The target was the YdgH/BhsA/McbA-like domain-containing protein, with this sequence: MAMRRFTPLLLALLLGGCSVLQGTPEAPPPKTDRPQEIQKNQTEGLQKIGTVSTMIYGSPMDVEADIKAKVTAAKADYYVIVMIDDTMVPGQWYSQAIMYRKP

The starting minibinder had this sequence: SGGSEKEDIEEMMMLRFFIKNGISPAEAEVLAAEVAAADDDDVDDPIVVVLKNYYKLRRRKAAAAQ

Modelled complex:
């Protein structure tokens, strides 16, 4: 029985993925059949395909639904909401989002 | 006031976003023109994206006002 002092460890280091270099935050979640909201730190490796905006009356859930409809129509895989706020008109909301596709 | 009431509200919302991010309205106007001239459609920084949309809105309102 021969013990190799560091052959398996060296091989693991070479193959094991030293992917922690550049401070990349997180991978996006696995793609699904509908667009998913992600955070800005999850966009590495994704292709930006455009932006959408919405201004509608309703609740924050209605804003999200309108964004989802627009990003679905654009065939995006993910989106990041970059701003969302009320307009100071009761029940009116404004939002902008960036759309992404997984290459 | 040039443009529709909706566009005036959109402008206000984008200016509030810039102020929250430490960009005055005067700085936003300058930066918006600079990012538009940079011809960099692949940039996905949120502030740059909103600046590009602000520039487009300002251009539309200026054209409508003559």
């Amino acid at each position: 029985m021969a013990m190799r002092r560091f052959t398996p460890l060296l091989l693991a280091l070479l193959l094991g993925g030293c992917s922690v270099l550049q401070g990349t935050p997180e991978a996006p979640p696995p793609k699904t059949d509908r667009p998913q909201e992600i955070q800005k730190n999850q966009t590495e490796g994704l292709q930006k395909i455009g932006t959408v905006s919405t201004m509608i009356y309703g609740s924050p859930m209605d804003v999200e639904a309108d964004i989802k409809a627009k990003v679905t129509a654009a065939k995006a895989d993910y989106y990041v909401i970059v701003m969302i706020d009320d307009t100071m008109v009761p029940g009116q909301w404004y939002s902008q989002a960036i759309m992404y596709r997984k290459p | 006031s040039g443009g529709s009431e909706k566009e005036d509200i959109e402008e206000m919302m984008m200016l509030r976003f810039f102020i929250k991010n430490g960009i005055s309205p005067a700085e936003a106007e300058v930066l918006a023109a600079e990012v538009a001239a940079a011809d960099d459609d692949d940039v996905d920084d949120p502030i740059v994206v909103v600046l590009k949309n602000y520039y487009k809105l300002r251009r539309r309102k200026a054209a409508a006002a003559q």

All structures and effects described here were predicted by computation, and none was verified by measurement.

## Variant 1: I9->D

The swap I9->D, in the binder's first helix, had a strongly negative predicted effect. I9 had rested against the target's M55 and T87, and with aspartate there, no reliable bound arrangement emerged. Isoleucine offers a branched, nonpolar surface, whereas aspartate carries a charge that is costly to remove from water. That mismatch probably explained the loss. The starting design remained the parent, meaning the best design so far and the basis for the next swap.

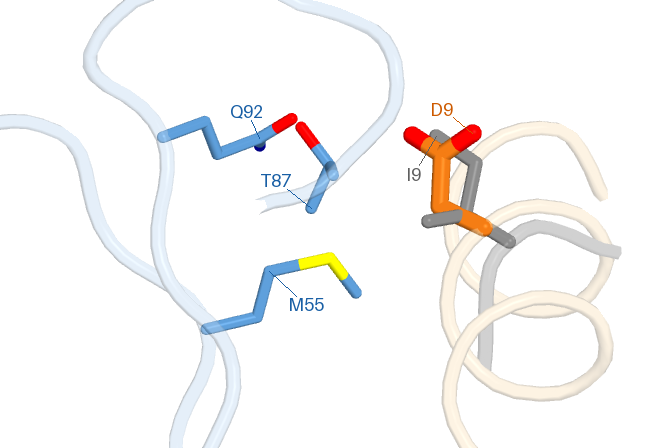
The I9->D swap, with the old side chain in gray, the new one in orange, and target residues M55, T87 and Q92 in blue. These views use one predicted model apiece and draw its polar contacts as dashes; the text counts only contacts that most of the models share.

## Variant 2: D42->N

With D42->N, in a binder loop, predicted affinity was essentially unchanged. D42 had only grazed the target's K48, and asparagine made no lasting contact. This swap removes a charge while roughly preserving shape, so the charge seemed to contribute little, despite the nearby lysine. The parent was kept.

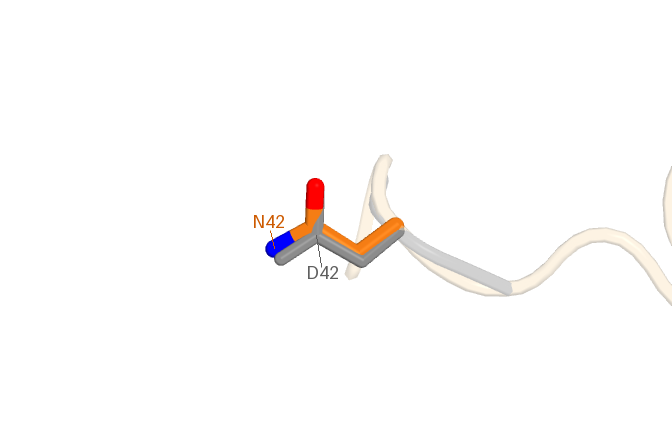
The D42->N swap, with the old binder overlaid on the new pose and no target residue near enough to draw.

## Variant 3: D44->A

In the same loop, D44->A scored far below the parent. D44 had formed a salt bridge with the target's K40, hydrogen-bonded to its Y100, and lain against both K48 and Y100. Alanine's methyl group can make neither polar interaction, which likely explained why the variant could not be docked convincingly. Two nearby aspartates thus appeared to have very different jobs, and D44 stayed.

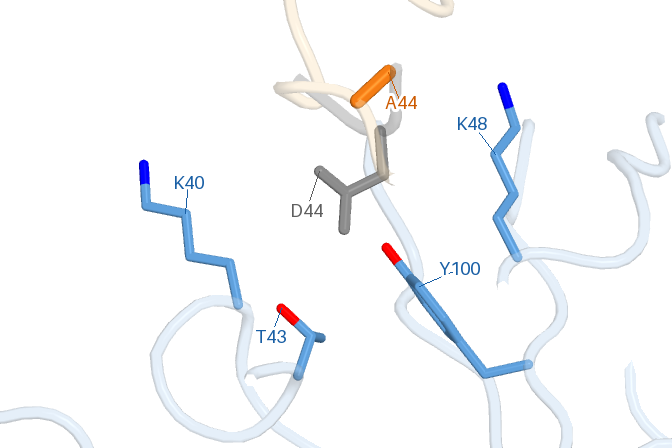
The D44->A swap beside target residues K40, T43, K48 and Y100.

## Variant 4: V50->F

Predicted affinity fell sharply with V50->F, in the binder's third helix. Valine had sat against the target's M83, while the phenylalanine variant had no dependable placement. Both side chains are hydrophobic, so size was the likelier problem: an aromatic ring may not have fitted where the helix approached the target's strand. The swap was dropped.

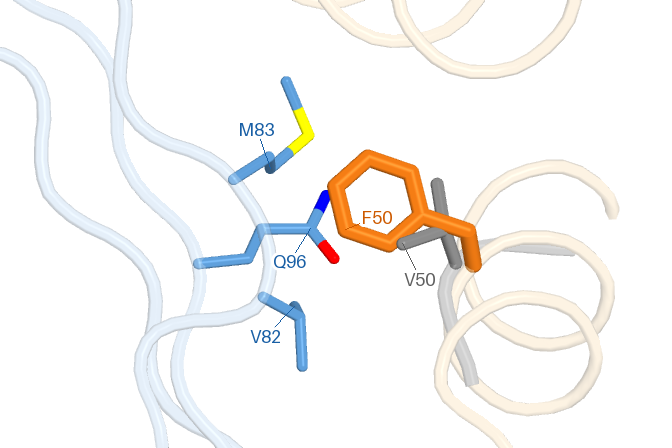
The V50->F variant overlaid on the parent's pose, with target residues V82, M83 and Q96.

## Variant 5: M14->Y

Back in the first helix, M14->Y had a large negative effect on predicted binding. M14 had only brushed the target's M83, Y94 and Q96, yet tyrosine left the binding arrangement uncertain. Light contact need not mean spare room. A flexible methionine may have fitted a space that a rigid ring could not, and it was retained.

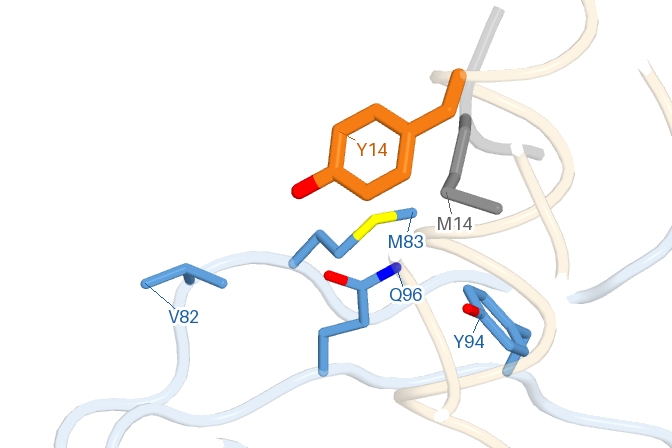
The M14->Y variant overlaid on the parent's pose, near target residues V82, M83, Y94 and Q96.

## Variant 6: V50->M

The V50->M variant scored far below the parent and was set aside. Where valine had met the target's M83, no trustworthy contact could be assigned to methionine. Since a flexible chain and a rigid ring had both fared badly, the position seemed to call for a compact side chain, with hydrophobicity alone being insufficient.

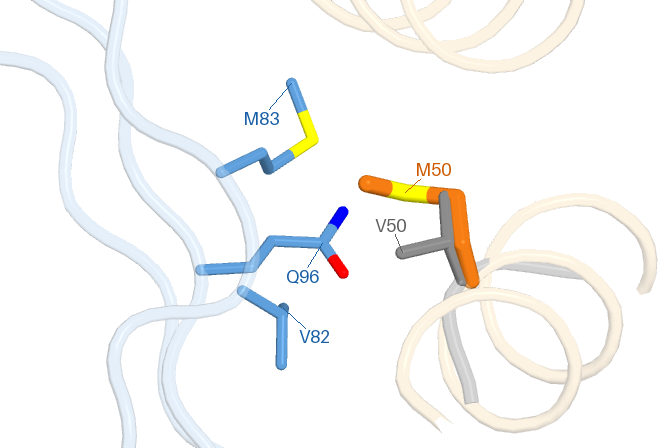
The V50->M variant superposed on the parent's pose, beside target residues V82, M83 and Q96.

## Variant 7: M13->I, V43->N and V49->F

Together, M13->I, V43->N and V49->F made predicted affinity fall steeply. In the parent, M13 in the first helix lay across the target's D85, D86, T87 and Y94. The binder's loop residue V43 made a backbone hydrogen bond to target K48, and V49 in the third helix touched target T51 and I98.

The variant had no clear binding mode and was discarded. Branching at position 13, an altered loop shape or extra bulk at position 49 could each have contributed, but their effects could not be separated.

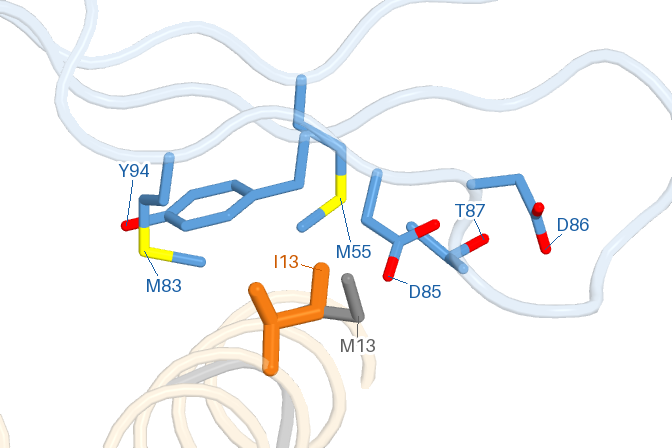
The M13->I swap overlaid on the parent's pose, with target residues including D85, D86, T87 and Y94.

## Variant 8: K6->E

Predicted affinity rose with K6->E, early in the first helix. Lysine and glutamate both leaned on the target's M55, as either can through the nonpolar stem beneath its charged tip. The contacts therefore did not explain the gain. Glutamate may have suited the local electrostatics, including the partial positive charge at a helix's amino end. This variant became the parent.

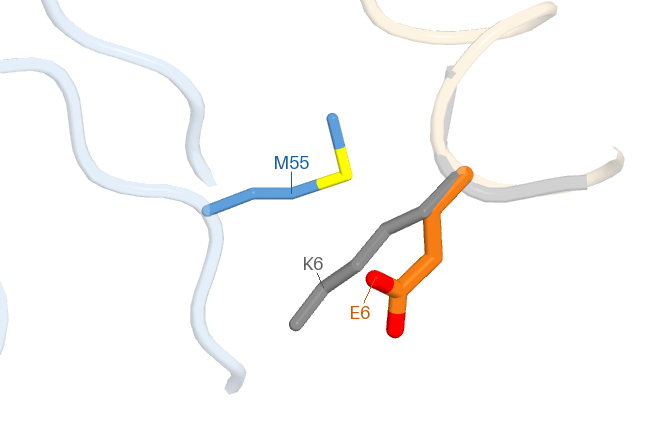
The K6->E swap beside target M55, with the old binder overlaid on the new pose.

## Variant 9: M13->L

The M13->L variant scored far below the new parent. Methionine had reached the target's D85, T87 and Y94, while leucine kept T87 and Y94 but lost D85. Although often considered conservative, this swap replaces a long, unbranched chain with a shorter, forked one. Reach and shape apparently mattered on this surface, and M13 was kept.

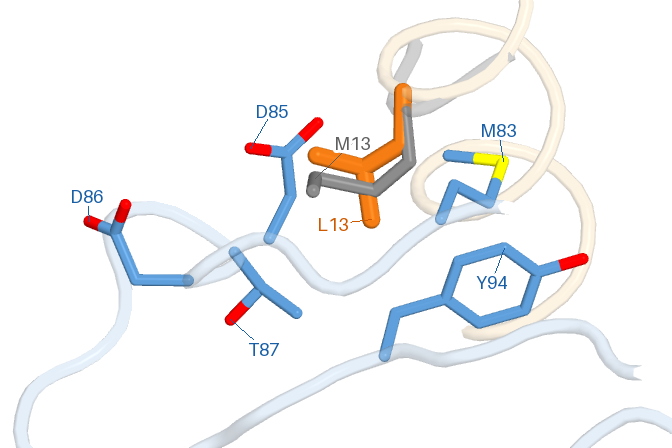
The M13->L swap among target residues M83, D85, D86, T87 and Y94.

## Variant 10: L31->D

For L31->D, in the binder's second helix, the predicted effect was negative. Neither residue held a steady contact with the target, but elsewhere the binder's E6 lost its contact with target M55. Aspartate favors helices less than leucine does, so an indirect disturbance of the binder's fold was plausible. The parent was unchanged.

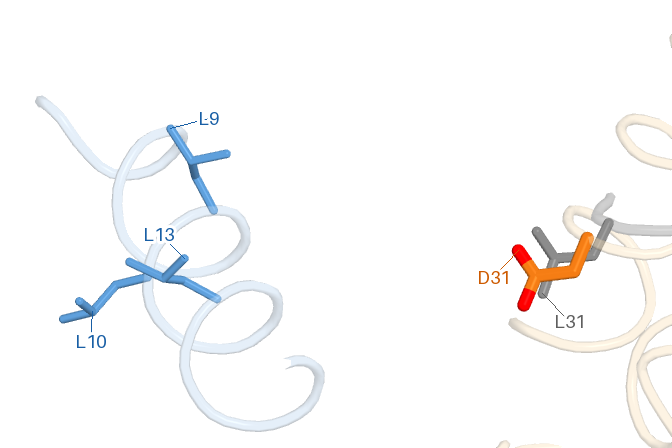
The L31->D swap with target residues L9, L10 and L13.

## Variant 11: E34->Q

Further along the second helix, E34->Q brought a large fall in predicted affinity and was not adopted. Neither glutamate nor glutamine consistently touched the target, although the contact between binder E6 and target M55 again disappeared. The local contacts did not explain why so modest a chemical change had so large an effect.

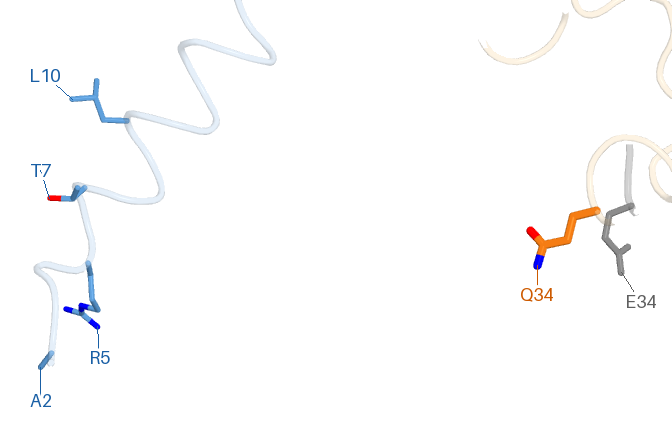
The E34->Q swap with target residues A2, R5, T7 and L10.

## Variant 12: E10->K, M13->D and V43->D

The combination of E10->K, M13->D and V43->D had a strongly negative predicted effect. The binder's E10 had rested on target M55 and Y94 and hydrogen-bonded to that tyrosine. Its M13 had covered target D85, T87 and Y94, and its V43 had made a backbone hydrogen bond to target K48.

The variant could not be placed reliably and was dropped. Lysine cannot accept a hydrogen bond as glutamate does, and aspartate at position 13 would put a like charge beside target D85. Either could have hurt, but no swap was isolated.

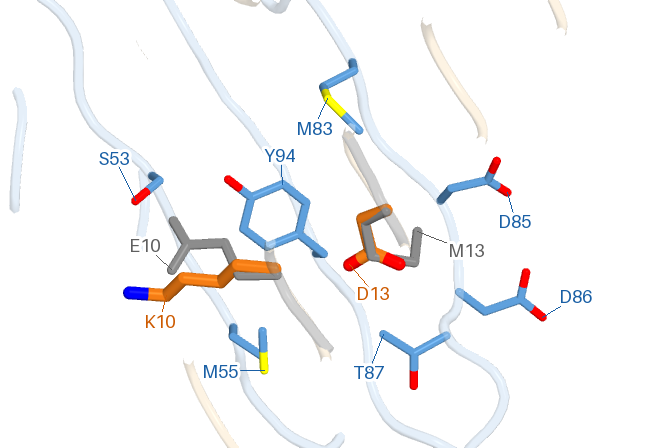
The M13->D and E10->K swaps overlaid on the parent's pose, with target residues including M55, D85, T87 and Y94.

## Variant 13: I19->K

With I19->K, in the first helix, the design scored above the parent. Neither side chain had a persistent partner on the target, and the binder's N53 even lost its packing against target Q96, so the contacts did not account for the gain. Lysine may simply have suited a position exposed to water. The swap was carried forward alongside K6->E.

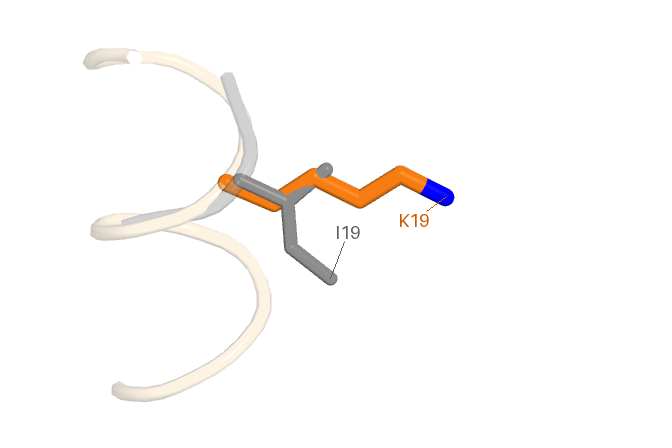
The I19->K swap, with no target residue close enough to be shown.

## Variant 14: G2->S, G3->P and V35->A

Applied together, G2->S, G3->P and V35->A had a positive predicted effect. Binder positions 2 and 3 had no stable target contact before or after. In the second helix, V35 had skimmed the target's L11, and alanine made no lasting contact.

Replacing flexible glycines may have steadied the start of the first helix, where proline is often well tolerated. However, these contacts offered no explanation, and no single swap could be credited. All three passed into the new parent.

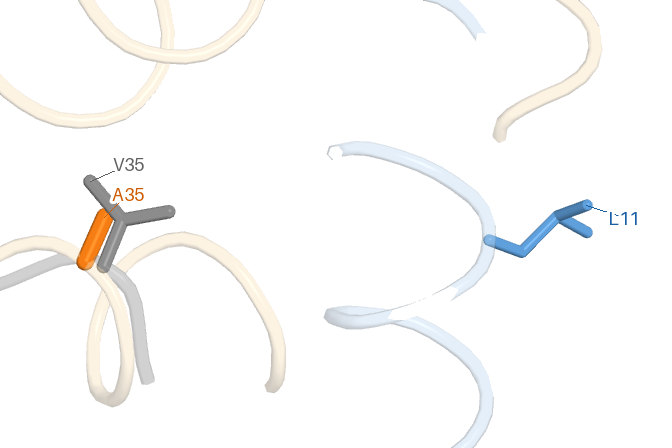
The V35->A swap beside target L11.

## Variant 15: E34->M

The E34->M variant scored about level with the parent, which was kept. In this parent, E34 lay against the target's F6, whereas methionine found no regular partner. Neither that contact nor the negative charge seemed essential here. This cautioned against reading E34->Q as a simple need for charge, although the two swaps were made in different parents.

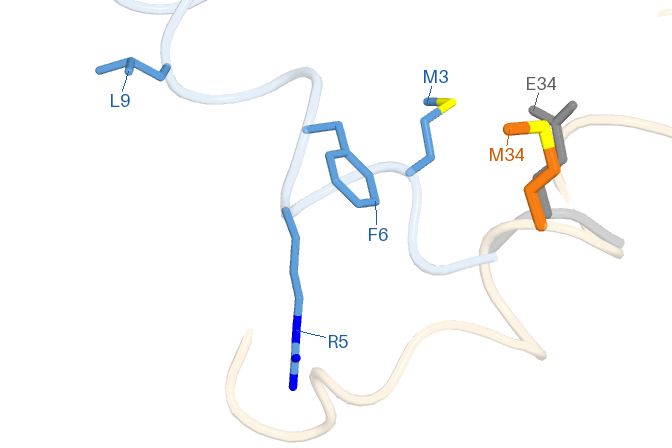
The E34->M swap with target residues M3, R5, F6 and L9.

## Variant 16: D41->W

Predicted affinity fell a long way with the loop swap D41->W. The backbone hydrogen bond from D41 to target K48 vanished, and tryptophan gained no steady contact in return. The binder also lost the salt bridge from D44 to target K40, along with the packing of E6 and I9 against target M55 and M88, respectively.

A backbone bond can depend on its side chain through local conformation. The bulky ring may have reshaped the loop and shifted the whole binder. D41 was retained.

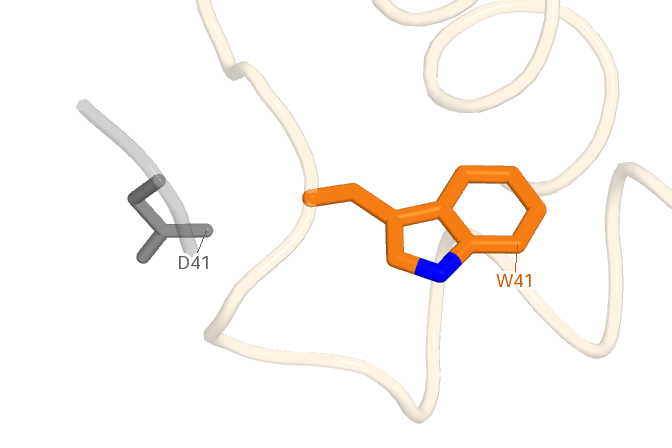
The D41->W swap, with the old binder overlaid on the new pose and no target residue within drawing distance.

## Variant 17: P46->I

In the third helix, P46->I scored far below the parent and was not kept. Proline had nestled against the target's K40 and V82, while the isoleucine variant lacked a credible bound position. Proline's compact ring probably supplied both a close fit and a backbone restraint just after the loop carrying the binder's D44.

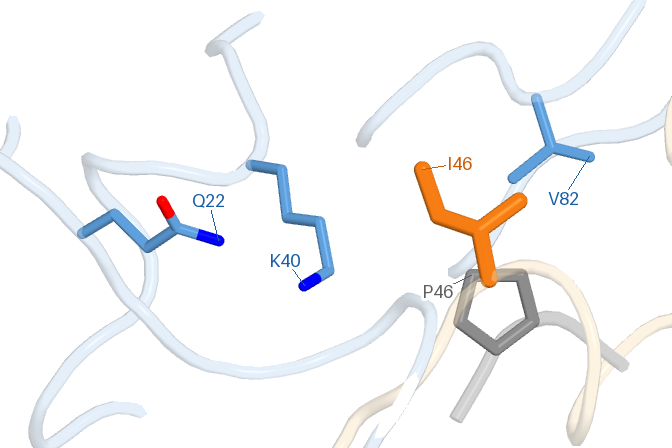
The P46->I swap beside target residues Q22, K40 and V82.

## What the predictions favored

The best design was variant 14, which carried G2->S, G3->P, K6->E, I19->K and V35->A. It scored far above the starting design, and its interface was predicted with confidence.

Its sequence was: SSPSEEEDIEEMMMLRFFKKNGISPAEAEVLAAEAAAADDDDVDDPIVVVLKNYYKLRRRKAAAAQ

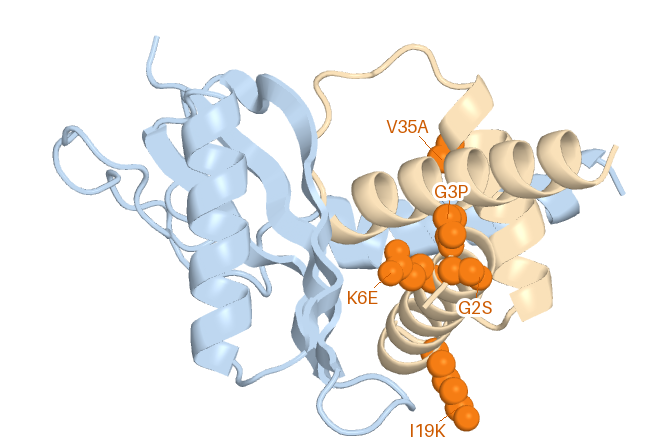
The final complex, with the target in pale blue, the binder in pale orange, and side chains that differ from the start as orange spheres.

Along the binder's first helix, the predictions favored nonpolar packing bordered by polar partners. I9 met target M55, T87 and M88, and the long, unbranched M13 spanned target D85, T87 and Y94. The binder's E10 hydrogen-bonded to target Y94, its R16 and K20 formed salt bridges with target D85, and its M12 and F17 covered target M88 and M83, respectively. Those five binder residues were never swapped alone, so their value was inferred from modelled contacts.

In the loop and third helix, the predictions favored an acidic D44 facing target K40 and Y100, with D41 and V43 placed for backbone hydrogen bonds to target K48. They also favored compact residues: P46 against target K40 and V82, and V50 against target M83. The binder's V49 added nonpolar contact with target I98, and its N53 hydrogen-bonded to target T51 and Q96. In the second helix, L31 ended up against target P8 and A12, while the contact between E34 and target F6 appeared dispensable.

The predictions argued against aspartate at binder positions 9 and 31, leucine at 13, glutamine at 34, larger side chains at 14, 41 and 50, and removal of D44 or P46. The predicted gains came from changes at the edge of the interface or away from it, with the central residues left intact.